Biochemist: A phenylalanine on a strand stands out at this site, among loops and a glycine-rich helix. The target is an Activator of Hsp90 ATPase homologue 1/2-like C-terminal domain-containing protein from Micrococcaceae.

Its sequence is: MNALVHETITLSRRIPFPCAEVWDAYADPARRCVWGVPAGEGIEYAAEHFREGGRESYRCGPLGSLDFLVEAQYLRVVEQQLIVYAETVWTNETPLSSALVSWTLEPLGGATQVAVTSQVTSFVGAGMIEGSRSGHRIVLAQLGRFLADAAADAPDPGGMEGPGGYSER

The starting design, a 71-residue minibinder, is: MSRREVEELARRAERLGRALAEEYGEDSPLAILFKDLAEDPPKIDPRAQEAIKKLAERLERHVEERRRRRR

Structure prediction before any mutation:
């Protein structure tokens, strides 16, 4: 019997910021490291090249441990619109999952509809799939919060943060 | 792995999954992973089983150390 499991994960979130601001939060690895991992976890890049054909190699996981290695390559990078990459997640030189991941940014007036689609294959059962689903949901929420926190730090903003949040199920 | 070893790994994964949920939240990808391994242990090849055991051992020590530092 074969332990291979694969699924397509689809998630979306309305972020009450323009595509340029959402894009800049992704494109800057220093910002991505803040919102792009669950709380208490971290990223250490060995290679980071955010461009079409660019490769990434990084360790991630709990701070002080970083037990996972991620190897990825960008297939498409269309500024403020589309990011497509392929990745494999490893621990102890053993692959746990591979995925094709797409991020799309669609303008909605002054806001952005962000959609994440991941076609993921787990080599270790459904837990990697469900973990990936939860991880993407967490970081999408954190991206929205990251941008909202940055806006709240501005002196005397002209308005309050709007009701751009996403209701989690 | 023997049947006995599979059962032992499942019990270890259950304890670790619970500990990870307490430290990082119920929605933690790591907690979800180990809770699933506890319920459906290993339909994975032997190399993956060994890697998961080593990962679990490191994470157990990590969680234990983190808890001690907070006391």
């Amino acid at each position: 019997m074969n332990a291979l499991v694969h699924e397509t994960i689809t998630l979306s979130r309305r972020i009450p910021f323009p595509c340029a601001e959402v894009w800049d939060a992704y494109a800057d690895p220093a910002r991505r490291c803040v919102w792009g991992v669950p709380a208490g976890e971290g990223i250490e890049y060995a290679a980071e090249h955010f461009r079409e054909g660019g490769r990434e190699s990084y360790r991630c996981g709990p701070l002080g441990s970083l037990d996972f290695l991620v190897e990825a390559q960008y297939l498409r990078v269309v500024e403020q619109q589309l990011i497509v990459y392929a990745e494999t997640v490893w621990t102890n030189e053993t692959p746990l999952s591979s995925a094709l991941v797409s991020w799309t940014l669609e303008p909605l007036g002054g806001a952005t509809q962000v959609a994440v689609t991941s076609q993921v294959t787990s080599f270790v059962g459904a837990g990697m799939i469900e973990g990936s689903r939860s991880g993407h949901r967490i970081v999408l929420a954190q991206l929205g919060r990251f941008l909202a926190d940055a806006a709240a730090d501005a002196p005397d903003p002209g308005g309050m943060e709007g009701p751009g949040g996403y209701s989690e199920r | 792995m023997s049947r006995r070893e599979v059962e032992e790994l499942a019990r270890r994964a259950e304890r670790l999954g619970r500990a990870l949920a307490e430290e990082y939240g119920e929605d933690s990808p790591l907690a979800i992973l180990f809770k699933d391994l506890a319920e459906d242990p290993p339909k994975i090849d032997p190399r993956a089983q060994e890697a998961i055991k080593k990962l679990a051992e490191r994470l157990e020590r990590h969680v234990e150390e983190r808890r001690r530092r907070r006391r």

Structural biologist: That is target F68. The binder's second helix lies against the target helix around G131, while its third reaches target D67, F68 and N92. Every structure and binding outcome here comes from computation, not experiment. Each candidate is made from the baseline, the best design so far, and compared with it.

Biochemist: What happens with the binder swaps L33H and L59Y?

Structural biologist: L33, in helix 2, rests against target G127 and M128, and L59, in helix 3, against target P62. Together the swaps are predicted to weaken binding greatly. The complex cannot be modelled reliably, so the new contacts are unknown. Polar rings may suit these nonpolar contacts poorly, but neither swap can be blamed alone.

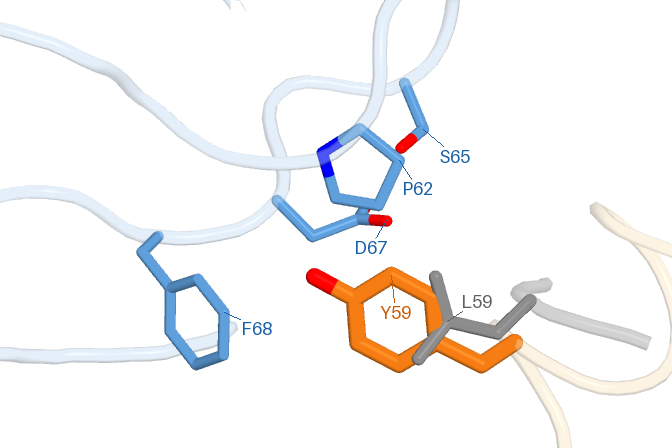
Binder L59Y beside target P62, S65, D67 and F68, with the old side chain gray, the new one orange and target residues blue. Dashes in these pictures mark polar contacts in a single prediction; only those that persist from model to model count as bonds in the text.

Biochemist: And A51R?

Structural biologist: A51, in helix 3, touches target T94 and hydrogen-bonds through its backbone to target N92. This candidate is predicted to bind far worse. Arginine still meets T94, but the hydrogen bond disappears, and binder L59 leaves target P62. A long side chain probably pushes the helix out of position.

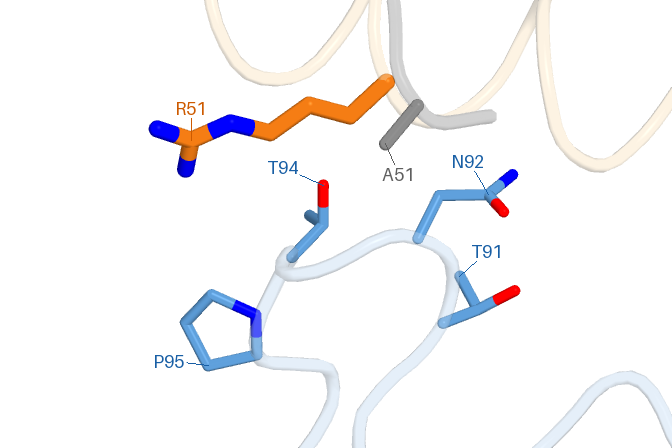
Binder A51R with target T91, N92, T94 and P95.

Biochemist: How about M1L with D36G?

Structural biologist: Binder M1 has no consistent target contact. D36, in helix 2, lies against target G127 and hydrogen-bonds to its backbone. The pair is predicted to strengthen binding, so both swaps enter the baseline. L1 stays free, and G36 only grazes G127. Binder P42 now meets target A3 and V124, and binder K43 forms a backbone hydrogen bond with target M1. Removing the aspartate may let the surfaces settle together, though its effect isn't separated from that of M1L.

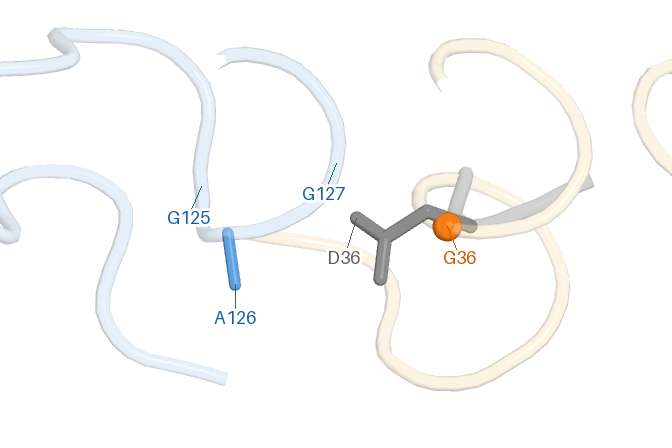
Binder D36G with target G125, A126 and G127.

Biochemist: What does I32Q do?

Structural biologist: I32, in helix 2, covers target E130 and G131. The swap is expected to hurt. Glutamine keeps E130 but trades G131 for S134, and contacts elsewhere rearrange. Glycine leaves a flat patch on a helix, which a nonpolar side chain probably covers better than an amide.

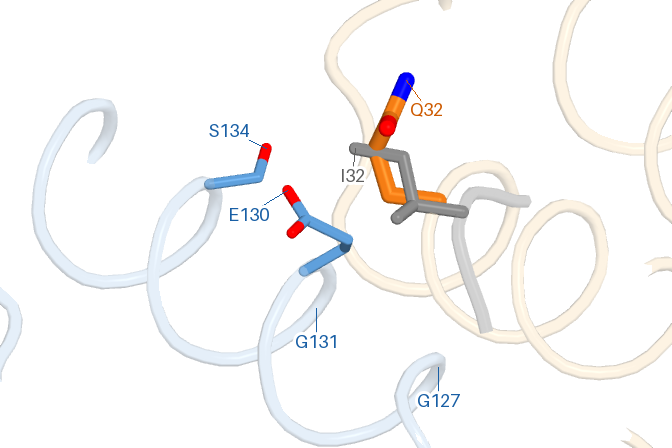
Binder I32Q with target G127, E130, G131 and S134.

Biochemist: Suppose K43R and R58N come together.

Structural biologist: K43, ending helix 2, has that backbone bond to target M1, while R58, in helix 3, forms a salt bridge with target D67. Predicted binding is about the same, and the baseline stays. The R43 backbone bonds to target N2, and N58 hydrogen-bonds to D67, perhaps making up for the lost charge pair.

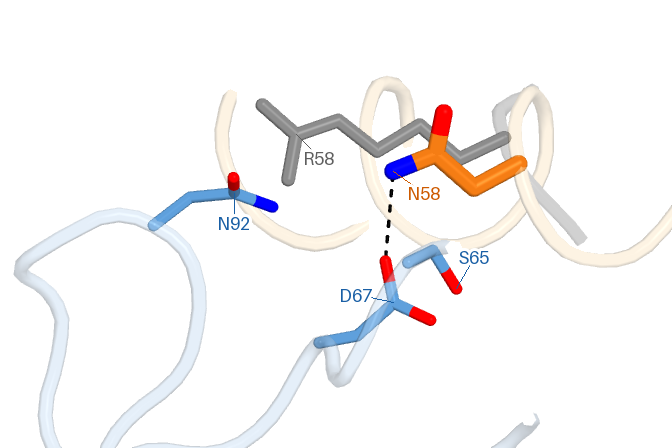
Binder R58N with target S65, D67 and N92.

Biochemist: And R58Q alone?

Structural biologist: This also replaces the arginine that leans on and pairs with target D67. It is expected neither to help nor to hurt appreciably, and isn't kept. Glutamine hydrogen-bonds to target N92 instead, suggesting that another polar contact can stand in for the salt bridge.

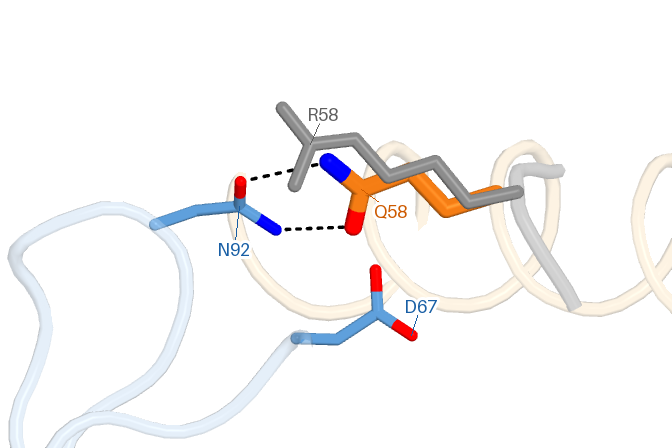
Binder R58Q with target D67 and N92.

Biochemist: What about D27I?

Structural biologist: D27, in the loop before helix 2, touches target I138, and its backbone bonds to target S134. The candidate is predicted to bind worse. Isoleucine keeps both contacts, so they don't explain it. Aspartate often stabilizes the start of a helix, a role that may be lost here.

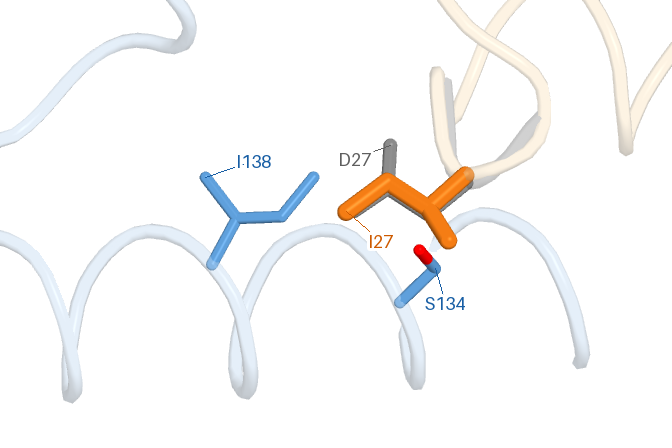
Binder D27I with target S134 and I138.

Biochemist: How does L55F fare?

Structural biologist: L55, in helix 3, nestles against target D67, F68 and T91. Phenylalanine is predicted to weaken binding sharply. It reaches the same residues, but binder I44 loses target V124, among other shifts. The rigid ring may fit this space poorly and tilt the binder.

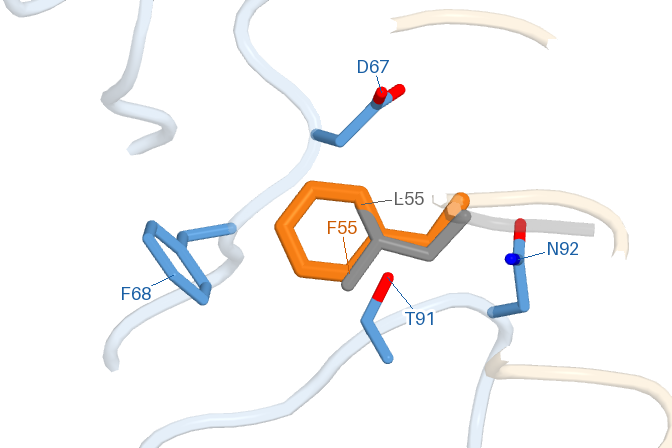
Binder L55F with target D67, F68, T91 and N92.

Biochemist: And I52M combined with L55Y?

Structural biologist: I52, also in helix 3, contacts target V124, and L55 has the partners just described. This combination is expected to hurt. M52 moves to target L96, while Y55 keeps D67 and F68 but loses T91. An awkward ring is again plausible, although the methionine could contribute in either direction.

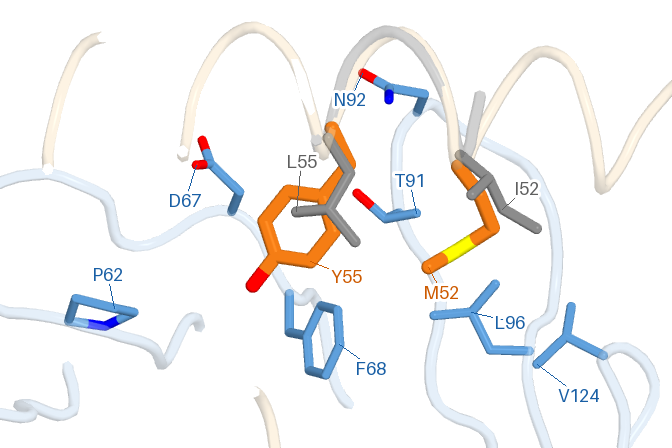
Binder L55Y and I52M with target residues including D67, F68, T91, L96 and V124.

Biochemist: What comes of L30I?

Structural biologist: L30, in helix 2, sits against target P62 and F68. The candidate is predicted to bind about as well as the baseline, which stands. Isoleucine touches both residues too, so this nonpolar patch seems to tolerate different branching at the same size.

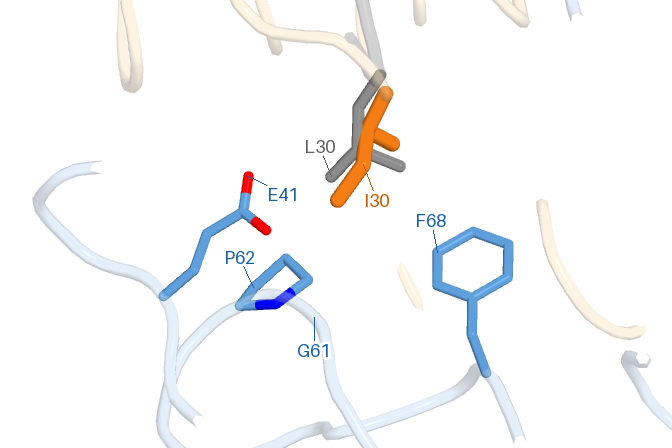
Binder L30I with target E41, G61, P62 and F68.

Biochemist: What if K43R is paired with A51Y?

Structural biologist: K43 has its backbone bond to target M1, and A51 its contacts with target N92 and T94. The pair is predicted to bind far worse. R43 only brushes target N2. Y51 lies against N92 and T94 without the backbone hydrogen bond. I suspect the tyrosine, since K43R appeared in a neutral candidate, but this pair doesn't isolate it.

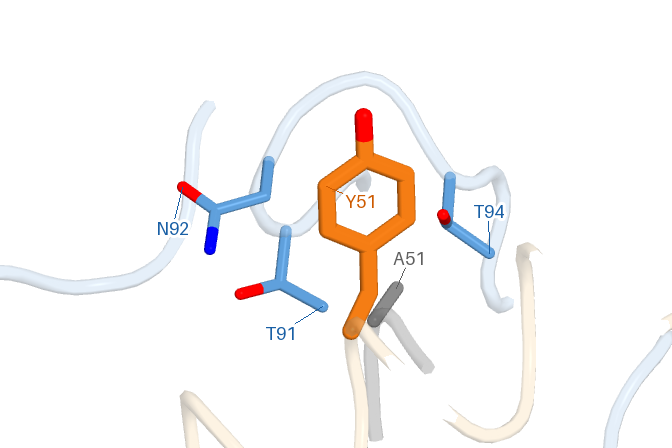
Binder A51Y with target T91, N92 and T94.

Biochemist: And K54Y with L55H?

Structural biologist: In helix 3, K54 hardly reaches target N92, while L55 meets target D67, F68 and T91. These swaps are expected to hurt badly. Y54 rests on N92, and H55 hydrogen-bonds to T91 and the N92 backbone but leaves F68. New polar bonds may not repay the loss of nonpolar contact, though either swap could be responsible.

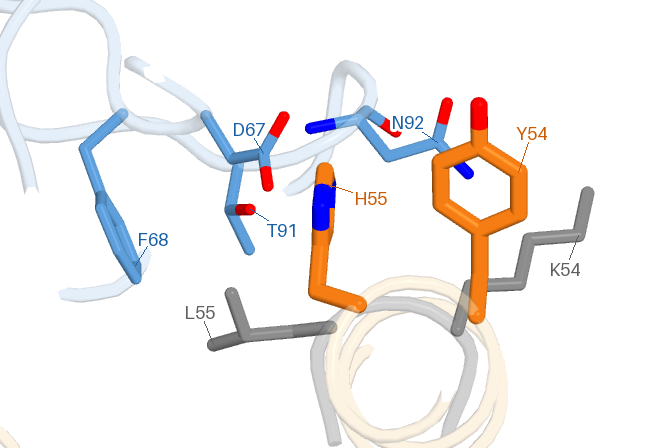
Binder L55H and K54Y with target D67, F68, T91 and N92.

Biochemist: How do Y24F and A51V turn out?

Structural biologist: Y24, in helix 1, touches target G40 and P62, and A51 sits by target N92 and T94. The combination is predicted to weaken binding greatly. F24 keeps its partners, whereas V51 contacts target T91 and T94 and loses the bond to N92. Even valine may be too large, although Y24F can't be cleared.

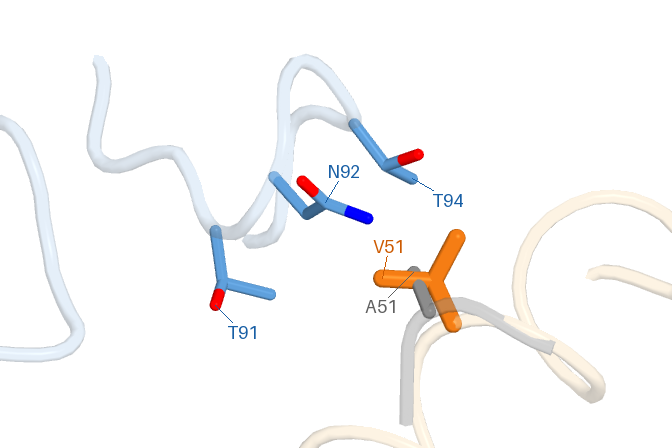
Binder A51V with target T91, N92 and T94.

Biochemist: What about A51Y by itself?

Structural biologist: Now only the alanine against target T94, with its backbone bond to N92, is replaced. The candidate is predicted to bind far worse. Tyrosine touches both residues but loses the bond, so it needs no accompanying K43R to do harm. Arginine, valine and tyrosine all coincide with that loss, suggesting that the backbone gets close enough only with a small side chain.

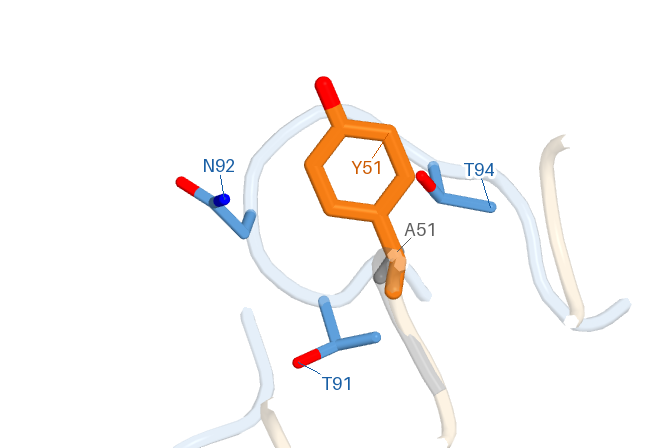
Binder A51Y beside target T91, N92 and T94.

Biochemist: And P29A?

Structural biologist: P29, early in helix 2, fits against target P38 and G131. Alanine is expected to hurt a great deal. It keeps G131 but no longer reaches P38. The proline ring probably fills the space between them, and its rigidity may also shape the start of the helix.

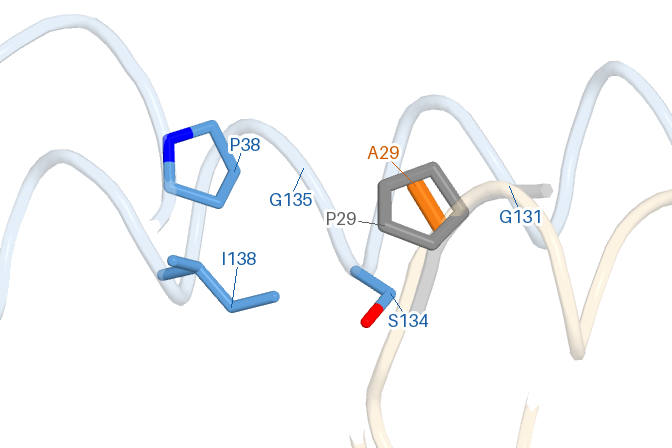
Binder P29A with target P38, G131, S134, G135 and I138.

Biochemist: And P41M?

Structural biologist: P41, late in helix 2, just grazes target M1. This swap is predicted to strengthen binding and joins the baseline. M41 has no lasting target contact itself, but binder P29 gains target I138, binder L33 gains target F68, and binder L37 gains target V124. Binder P42 loses its contacts, and K43 its backbone bond. The benefit looks indirect: removing a proline this far along may let the helix seat more evenly.

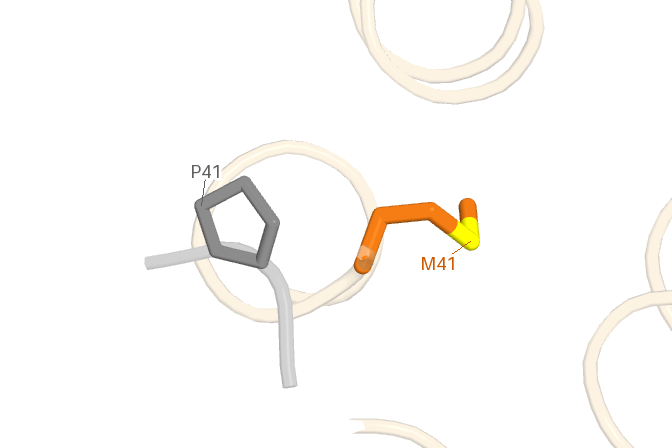
Binder P41M, with no target residue near enough to be drawn.

Biochemist: What does K54H do?

Structural biologist: In this baseline, K54 rests on target N92. Histidine leaves predicted binding essentially unchanged and isn't adopted. It makes only glancing contact with N92, so that interaction probably contributes little.

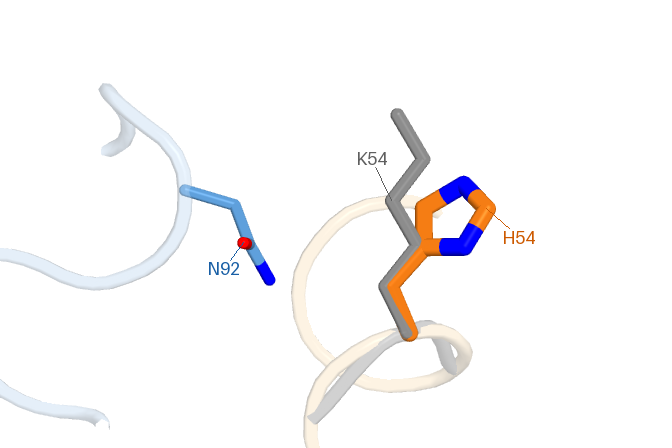
Binder K54H with target N92.

Biochemist: How about I44L?

Structural biologist: I44, in the loop after helix 2, touches target V124. The candidate is predicted to bind about equally well, so the baseline holds. Leucine keeps V124, although binder D40 slips off target G125. Either aliphatic side chain seems adequate.

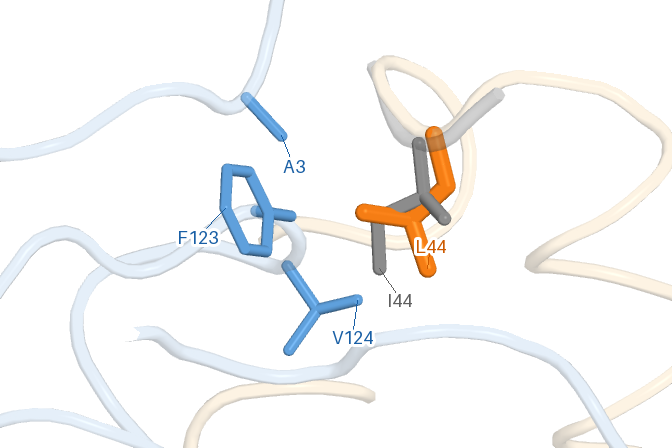
Binder I44L with target A3, F123 and V124.

Biochemist: Which design comes out best overall?

Structural biologist: The one carrying M1L, D36G and P41M. It is predicted to bind far better than the start, and its interface is modelled with confidence.

Its sequence is: LSRREVEELARRAERLGRALAEEYGEDSPLAILFKGLAEDMPKIDPRAQEAIKKLAERLERHVEERRRRRR

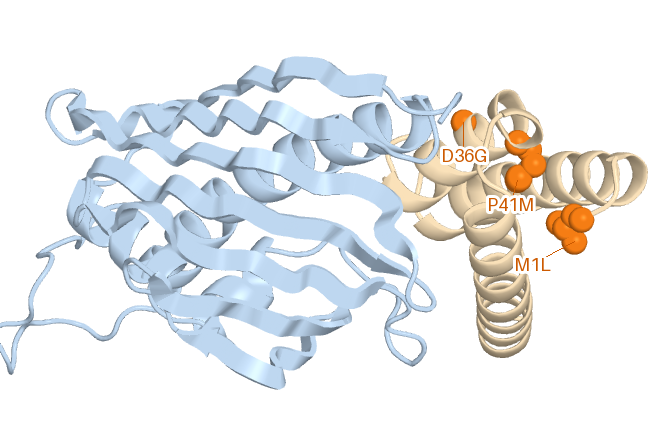
The whole final complex, with the target pale blue, the binder pale orange and side chains that differ from the start as orange spheres.

Biochemist: So what does this target want from a binder?

Structural biologist: The predictions favor closely fitting nonpolar side chains on two helices. On binder helix 3, that means alanine at 51, allowing the backbone bond to target N92, and leucine at 55 against target F68 and T91. On helix 2, they favor proline at 29 against target P38 and G131, leucine or isoleucine at 30 against target P62 and F68, and isoleucine over glutamine at 32. Aspartate is preferred to isoleucine at 27. Binder L33 and L59 look worth keeping, though they are only changed together.

There is more freedom at binder 44, which accepts leucine, and at 54 and 58, which accept other polar residues. The predicted gains come with glycine at 36, alongside M1L, and methionine at 41, apparently through better seating of neighboring residues. The predictions argue against enlarging A51, putting a ring at 55 or removing P29, and against giving up nonpolar fit for extra hydrogen bonds.